# A minibinder against kinesin light chain from Lygus hesperus

Target, kinesin light chain: MACAKEEMGEYIEMKTLLLESLAVHEQKFTAKHAKVGRVLLQLTRAHGYCNEPEAQLRTAERALGIIQGHCGPTHLQTTNAMMAVADAYGANRDVHRQLQLAQHVMERL

Starting binder: SKIEKIYLFTRLLIILLRILVEIKNDGKNFKKFAPNLARMVEKLEKKLRKSGFPTKKALKRAKKYFKKAKKKR

Predicted structure:
Amino acid sequence: MACAKEEMGEYIEMKTLLLESLAVHEQKFTAKHAKVGRVLLQLTRAHGYCNEPEAQLRTAERALGIIQGHCGPTHLQTTNAMMAVADAYGANRDVHRQLQLAQHVMERL
Amino acid sequence: SKIEKIYLFTRLLIILLRILVEIKNDGKNFKKFAPNLARMVEKLEKKLRKSGFPTKKALKRAKKYFKKAKKKR
């Protein structure tokens, strides 16, 4: 019990810091800048640790759009972002979309 | 780059195993997705073998879950 509460506090703090970093990056750069995409991937993991699957999915999809726009659809960074979206579909219990995306990734590798 | 591809293949295998775990208690989704999931794991295992670095533990775990899942029709 105490260890789980301490870990959740650490994940909430991580999420808070990443939200602040995102705000700074969006103000300093554009909302579609590559650095924003990387922060969004980190934030996606933070949302997952905090058991926030809907935010996890929105954040992962936004990160994918940015990273794919900069790197193209076949770059390994884009594939990594697609896997983050697939994890988010799983967290939302959307097995159909999770499997479809995993199949797409596998065909591109 | 070869190491990066092996890493991504391994992550994908983990995703497929997580899907298997999630659908094993959902008979409707299991019947719908299990055949496609089995095909994908076989293809991925082949790609991992061609890359020279299959993860035996993950593959053995996947086969165990698929055998169990097939009997819940």

All structures and binding outcomes here are computed predictions, not measurements.

## Round 1: L12Y and K47R

The predicted verdict on L12Y with K47R is detrimental. In the starting binder, Leu12 on helix 1 sits against target Ala102, Val105 and Met106, while Lys47 on helix 2 hydrogen-bonds to the backbone of target Leu109. The variant cannot be placed reliably. Tyrosine may be too bulky for that patch, though either swap could be responsible.

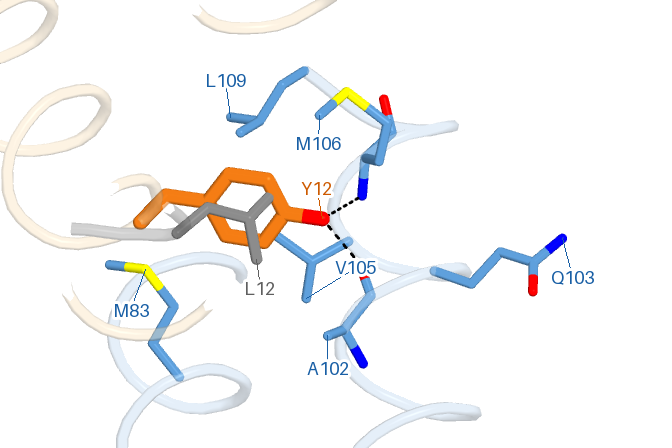
L12Y near target Ala102, Val105 and Met106, with the old side chain gray, the new one orange and target residues blue. Dashes in these pictures mark polar contacts in a single prediction; a bond that most other predictions lack is treated as absent in the text.

## Round 2: F33H

In this binder, F33H leaves predicted binding about the same. Phe33 on helix 2 covers target Val95, His96 and Leu99. The smaller histidine keeps only Leu99, which binder Leu37 now also meets, perhaps compensating. The starting design remains the current lead.

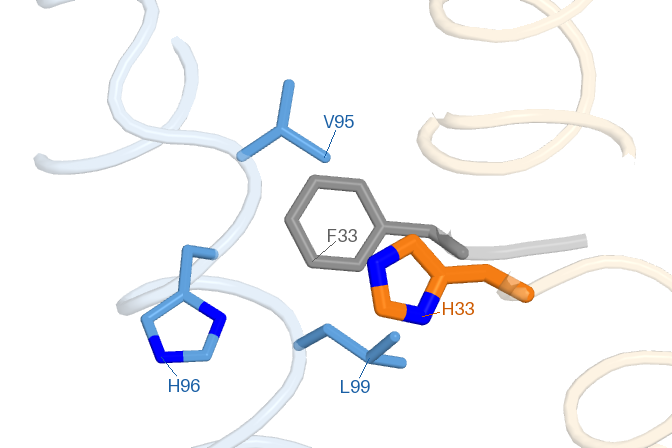
F33H beside target Val95, His96 and Leu99.

## Round 3: F33S and K43M

Together, F33S and K43M produce essentially unaltered binding in the model, and neither is kept. Ser33 loses the ring's contacts, while Met43 lies against target Met106 as the lysine does. A ring at binder position 33 appears dispensable in this background.

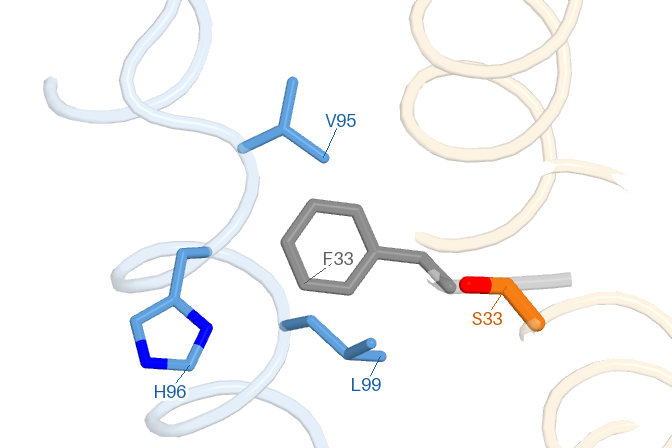
F33S with target Val95, His96 and Leu99.

## Round 4: R11L

The R11L variant is predicted to be a weaker binder than the current lead. Arg11 on binder helix 1 hydrogen-bonds to target Asn80, rests on Met83 and forms a salt bridge with Asp87. Leucine can make neither polar interaction, which may explain why no dependable binding arrangement emerges.

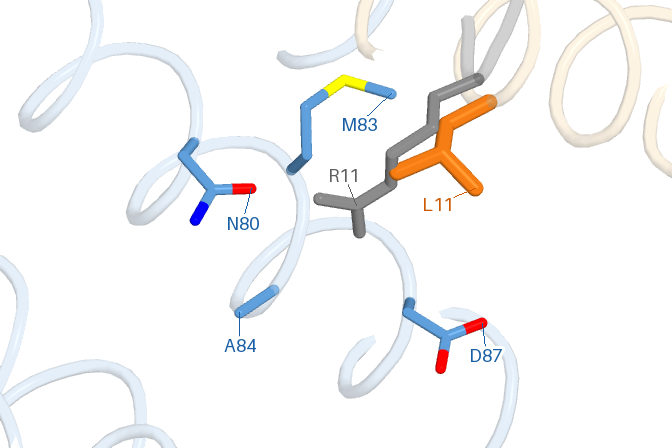
R11L near target Asn80, Met83 and Asp87.

## Round 5: R11K, L44K and K47F

According to the prediction, the R11K, L44K and K47F variant binds worse than the current lead. Its placement is uncertain, so explanations are tentative. Lys11 keeps the charge but lacks arginine's branched hydrogen-bonding group, Lys44 puts charge where leucine grazes target Met106, and the Phe47 side chain cannot hydrogen-bond to target Leu109.

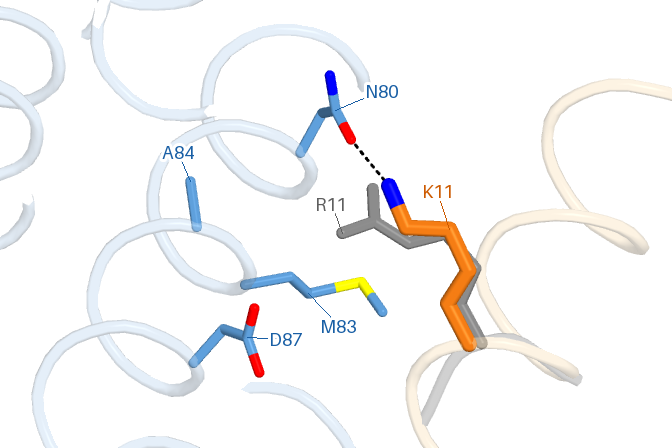
R11K near target Asn80, Met83 and Asp87.

## Round 6: L16Q, R18L and L44V

Modelled together, L16Q, R18L and L44V are detrimental, leaving no reliable complex. Binder Arg18 can no longer pair with target Asp87. Binder Leu16 and Leu44 only brush target Ala102 and Met106, respectively, so replacing them may instead disturb packing between the binder's helices.

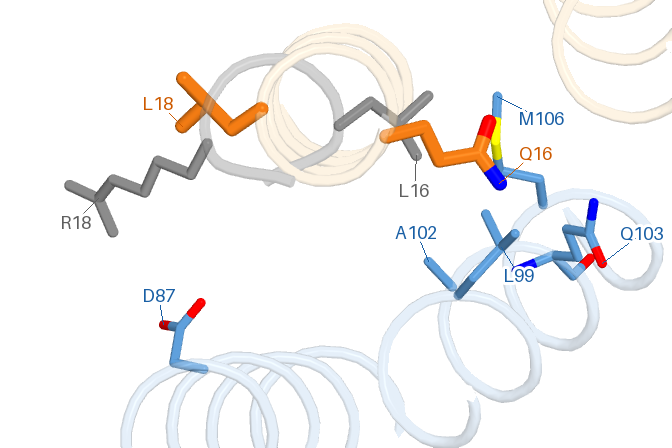
L16Q and R18L with target Asp87, Leu99 and Ala102.

## Round 7: E22R

E22R does not appreciably alter this binder's predicted binding. Glu22 on helix 1 hardly reaches target Val95, whereas the longer arginine lies against target Gly90 and hydrogen-bonds to Gln98. The added contacts bring no clear benefit, and the current lead stays.

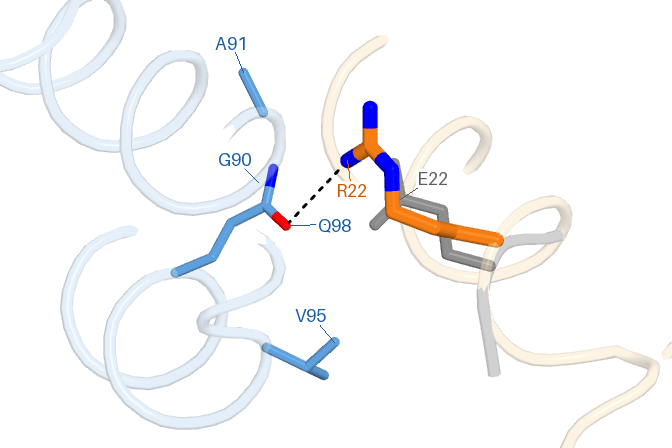
E22R among target Gly90, Val95 and Gln98.

## Round 8: L12F, N29Q and L44W

L12F, N29Q and L44W produce weaker predicted binding, with no trustworthy placement. Binder Asn29 has no stable target contact and Leu44 only a marginal one, but Leu12 sits on a hydrophobic patch. As in round 1, a ring at position 12 may crowd it, although the large Trp44 is also a suspect.

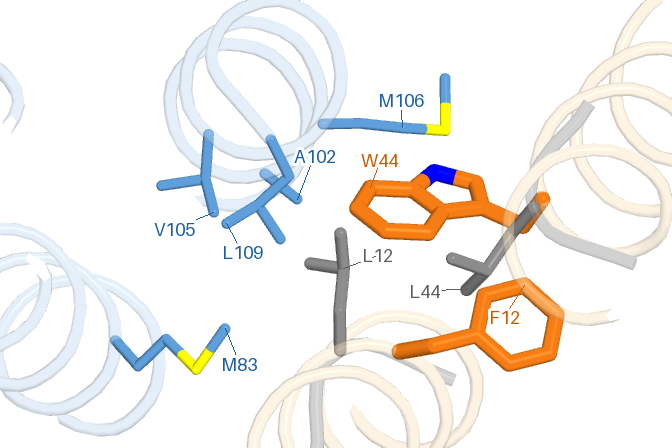
L12F and L44W laid onto the earlier design's pose, near target Ala102, Val105 and Met106.

## Round 9: L8N and L16A

With L8N and L16A, the design is expected to be a weaker binder, and its position on the target is unresolved. Leu8 on binder helix 1 nestles among target Leu76, Thr79, Asn80 and Met83. Polar asparagine probably covers that surface poorly, while Ala16 may leave a gap within the binder.

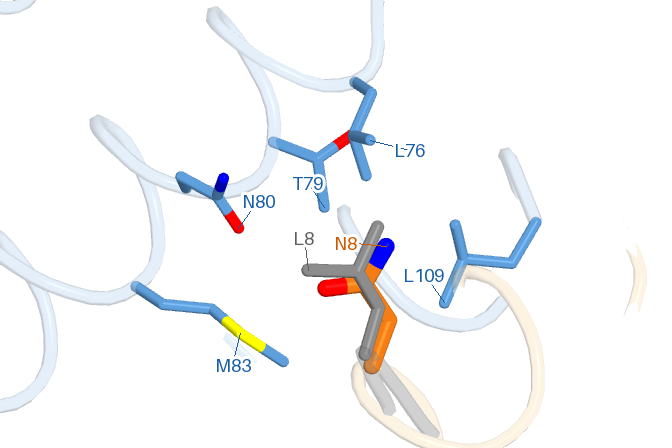
L8N among target Leu76, Thr79, Asn80 and Met83.

## Round 10: I19A and E22R

The prediction has the I19A and E22R variant binding better than the current lead, and both swaps carry forward. Binder Ile19 leans on target Gln98 and Leu99, whereas alanine only skims Gln98. Arg22 now meets target Gly90 and Ala91 and forms a salt bridge with Asp87, while binder Arg11 loses its own.

Since E22R alone is neutral, the gain seems to need I19A, by itself or in combination. A smaller residue may let the helices settle differently, consistent with binder Leu12, Ile15 and Leu37 gaining contact with target Met83, Asp87 and Leu99, respectively.

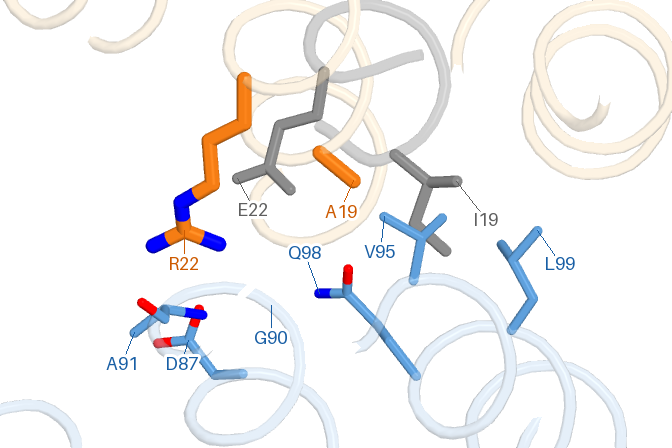
E22R and I19A with target Asp87, Gly90, Ala91, Gln98 and Leu99.

## Round 11: I6Y

The computed verdict on I6Y is beneficial, and it joins the current lead. Neither isoleucine nor tyrosine at this helix 1 position touches the target consistently, so the contacts do not explain the gain.

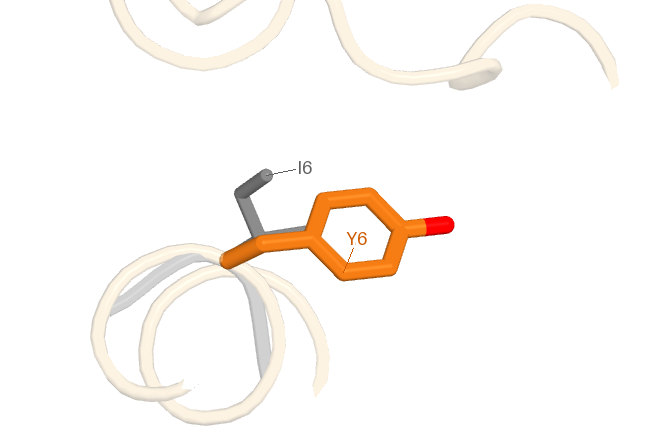
I6Y, with no target residue close enough to draw.

## Round 12: I15K and R18Y

In this binder, I15K with R18Y reduces predicted binding. Ile15 lies across target Met83 and Asp87; lysine gains a salt bridge to Asp87 but gives up Met83. Tyr18 loses arginine's bridge to Asp87, and binder Glu4 and Lys5 release target Leu76. Relocating the charge apparently does not make up for the lost packing.

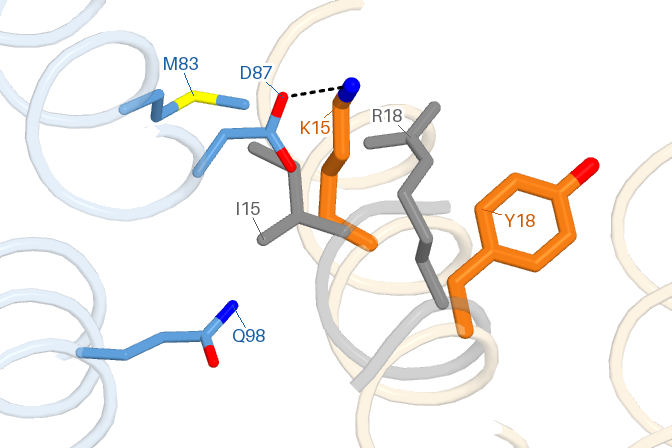
I15K and R18Y near target Met83, Asp87 and Gln98.

## Round 13: F9M, F33Y and N36T

F9M, F33Y and N36T produce tighter modelled binding, and all three are kept. Met9 retains the contact with target Leu109, and Tyr33 those with target Val95, His96 and Leu99. Binder Asn36 has no lasting contact by this stage, whereas threonine reaches target Leu99. Its methyl group plausibly suits that leucine, but no swap can be credited separately.

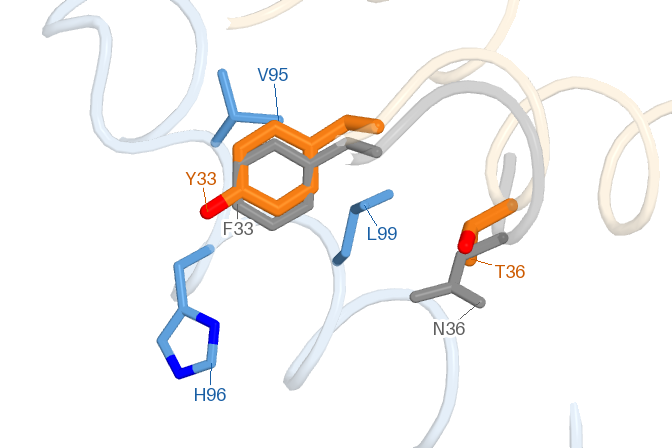
F33Y and N36T beside target Val95, His96 and Leu99.

## Round 14: M9F, I15A and S51Q

The M9F, I15A and S51Q variant is a weaker binder in the prediction. Phe9 still meets target Leu109, which Gln51 on helix 2 only grazes. Ala15 loses isoleucine's hold on target Met83 and Asp87, and binder Leu12 also leaves Met83, suggesting that position 15 needs more bulk.

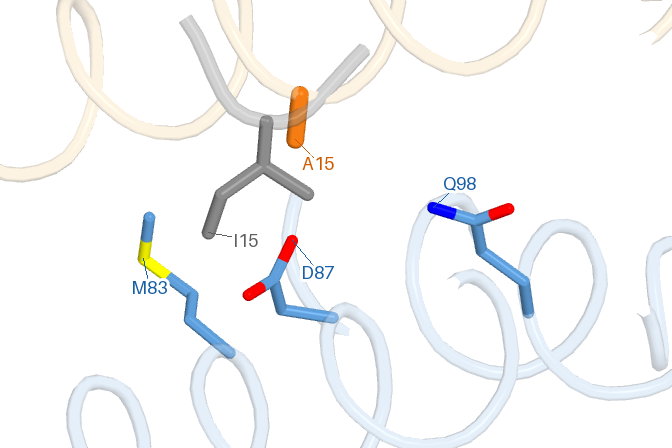
I15A near target Met83, Asp87 and Gln98.

## Round 15: L12I, I15Y and Y33Q

According to the prediction, the L12I, I15Y and Y33Q variant binds far worse than the current lead. Ile12 trades target Met106 for Val105 and Leu109, Tyr15 keeps target Met83 and Asp87, and Gln33 loses target His96. Binder Glu4 and Leu8 also part from target Leu76 and Leu109, respectively. The new shapes may shift helix 1, though the swaps' effects cannot be separated.

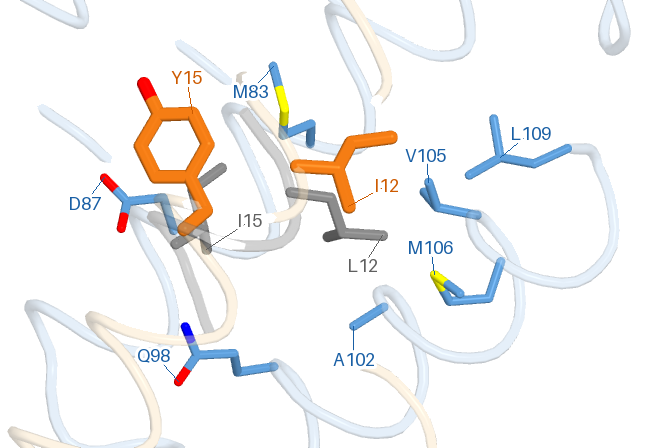
L12I and I15Y with target Met83, Asp87, Val105, Met106 and Leu109.

## Round 16: Y33K

Y33K comes out as detrimental in the model. Lysine still touches target Val95 and Leu99 but loses His96. Because histidine and serine lose that contact earlier at no clear cost, the trouble may be positive charge on a largely hydrophobic patch, or greater reliance on the ring in the current lead.

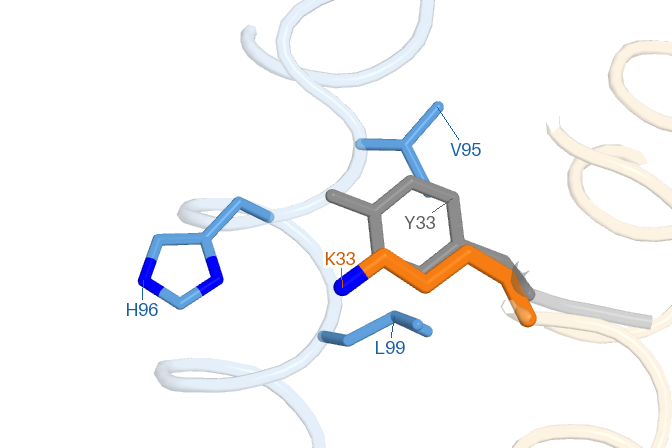
Y33K beside target Val95, His96 and Leu99.

## Round 17: L8H, I15A and A19Y

In this binder, L8H, I15A and A19Y reduce predicted binding. His8 keeps target Leu76 and Leu109 and adds Thr79, but loses Asn80 and Met83. Ala15 makes no persistent contact. Tyr19 hydrogen-bonds to target Asp87 and rests on Gln98, apparently too little to offset the packing lost around Met83.

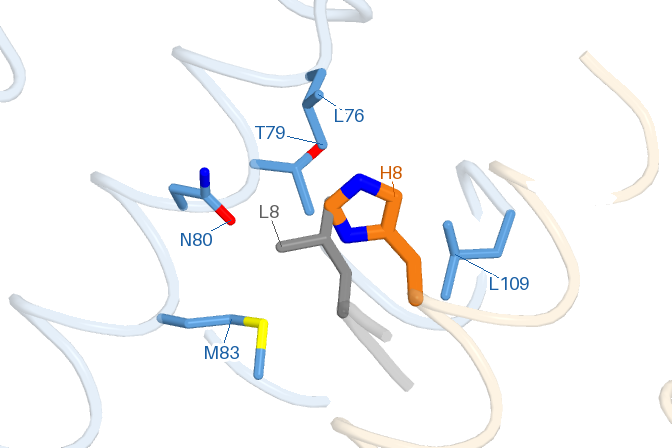
L8H among target Leu76, Thr79, Asn80, Met83 and Leu109.

## Final design: I6Y, F9M, I19A, E22R, F33Y and N36T

The best design comes from round 13. It has a confidently modelled interface and is predicted to bind far better than the start.

Final binder: SKIEKYYLMTRLLIILLRALVRIKNDGKNFKKYAPTLARMVEKLEKKLRKSGFPTKKALKRAKKYFKKAKKKR

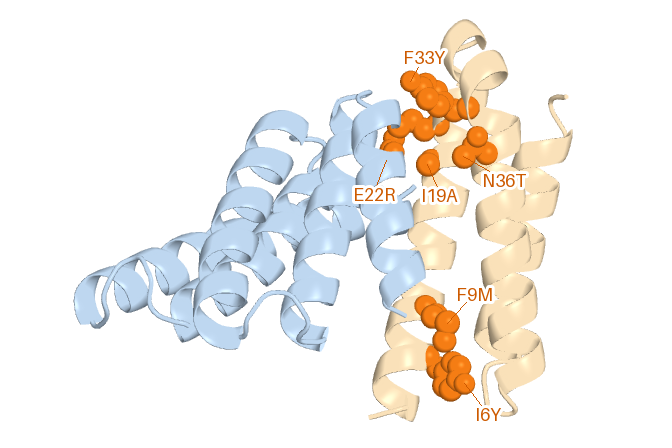
The final complex, with the target pale blue, the binder pale orange and side chains that differ from the start as orange spheres.

## What this target wants from a binder

On binder helix 1, the predictions favor medium-sized aliphatic side chains: Leu8, Leu12 and Ile15 surround target Met83 and extend to Leu76, Met106 and Leu109. Arginines flank them, with binder Arg11 hydrogen-bonding to target Asn80 and binder Arg18 pairing with target Asp87. A small Ala19 is favored alongside Arg22, which rests on target Gly90 and Ala91.

On helix 2, the favored design covers target Val95, His96 and Leu99 with uncharged Tyr33, Thr36 and Leu37. Binder Met40 spans target Ala102, Gln103 and Met106, and binder Lys47 hydrogen-bonds to the backbone of target Leu109. In the binder's loop, Asp26 pairs with target Arg93.

The predictions directly disfavor leucine at binder position 11 and lysine at 33. Combined swaps also caution against polar residues at 8, rings at 12, and replacing Ile15 or Arg18.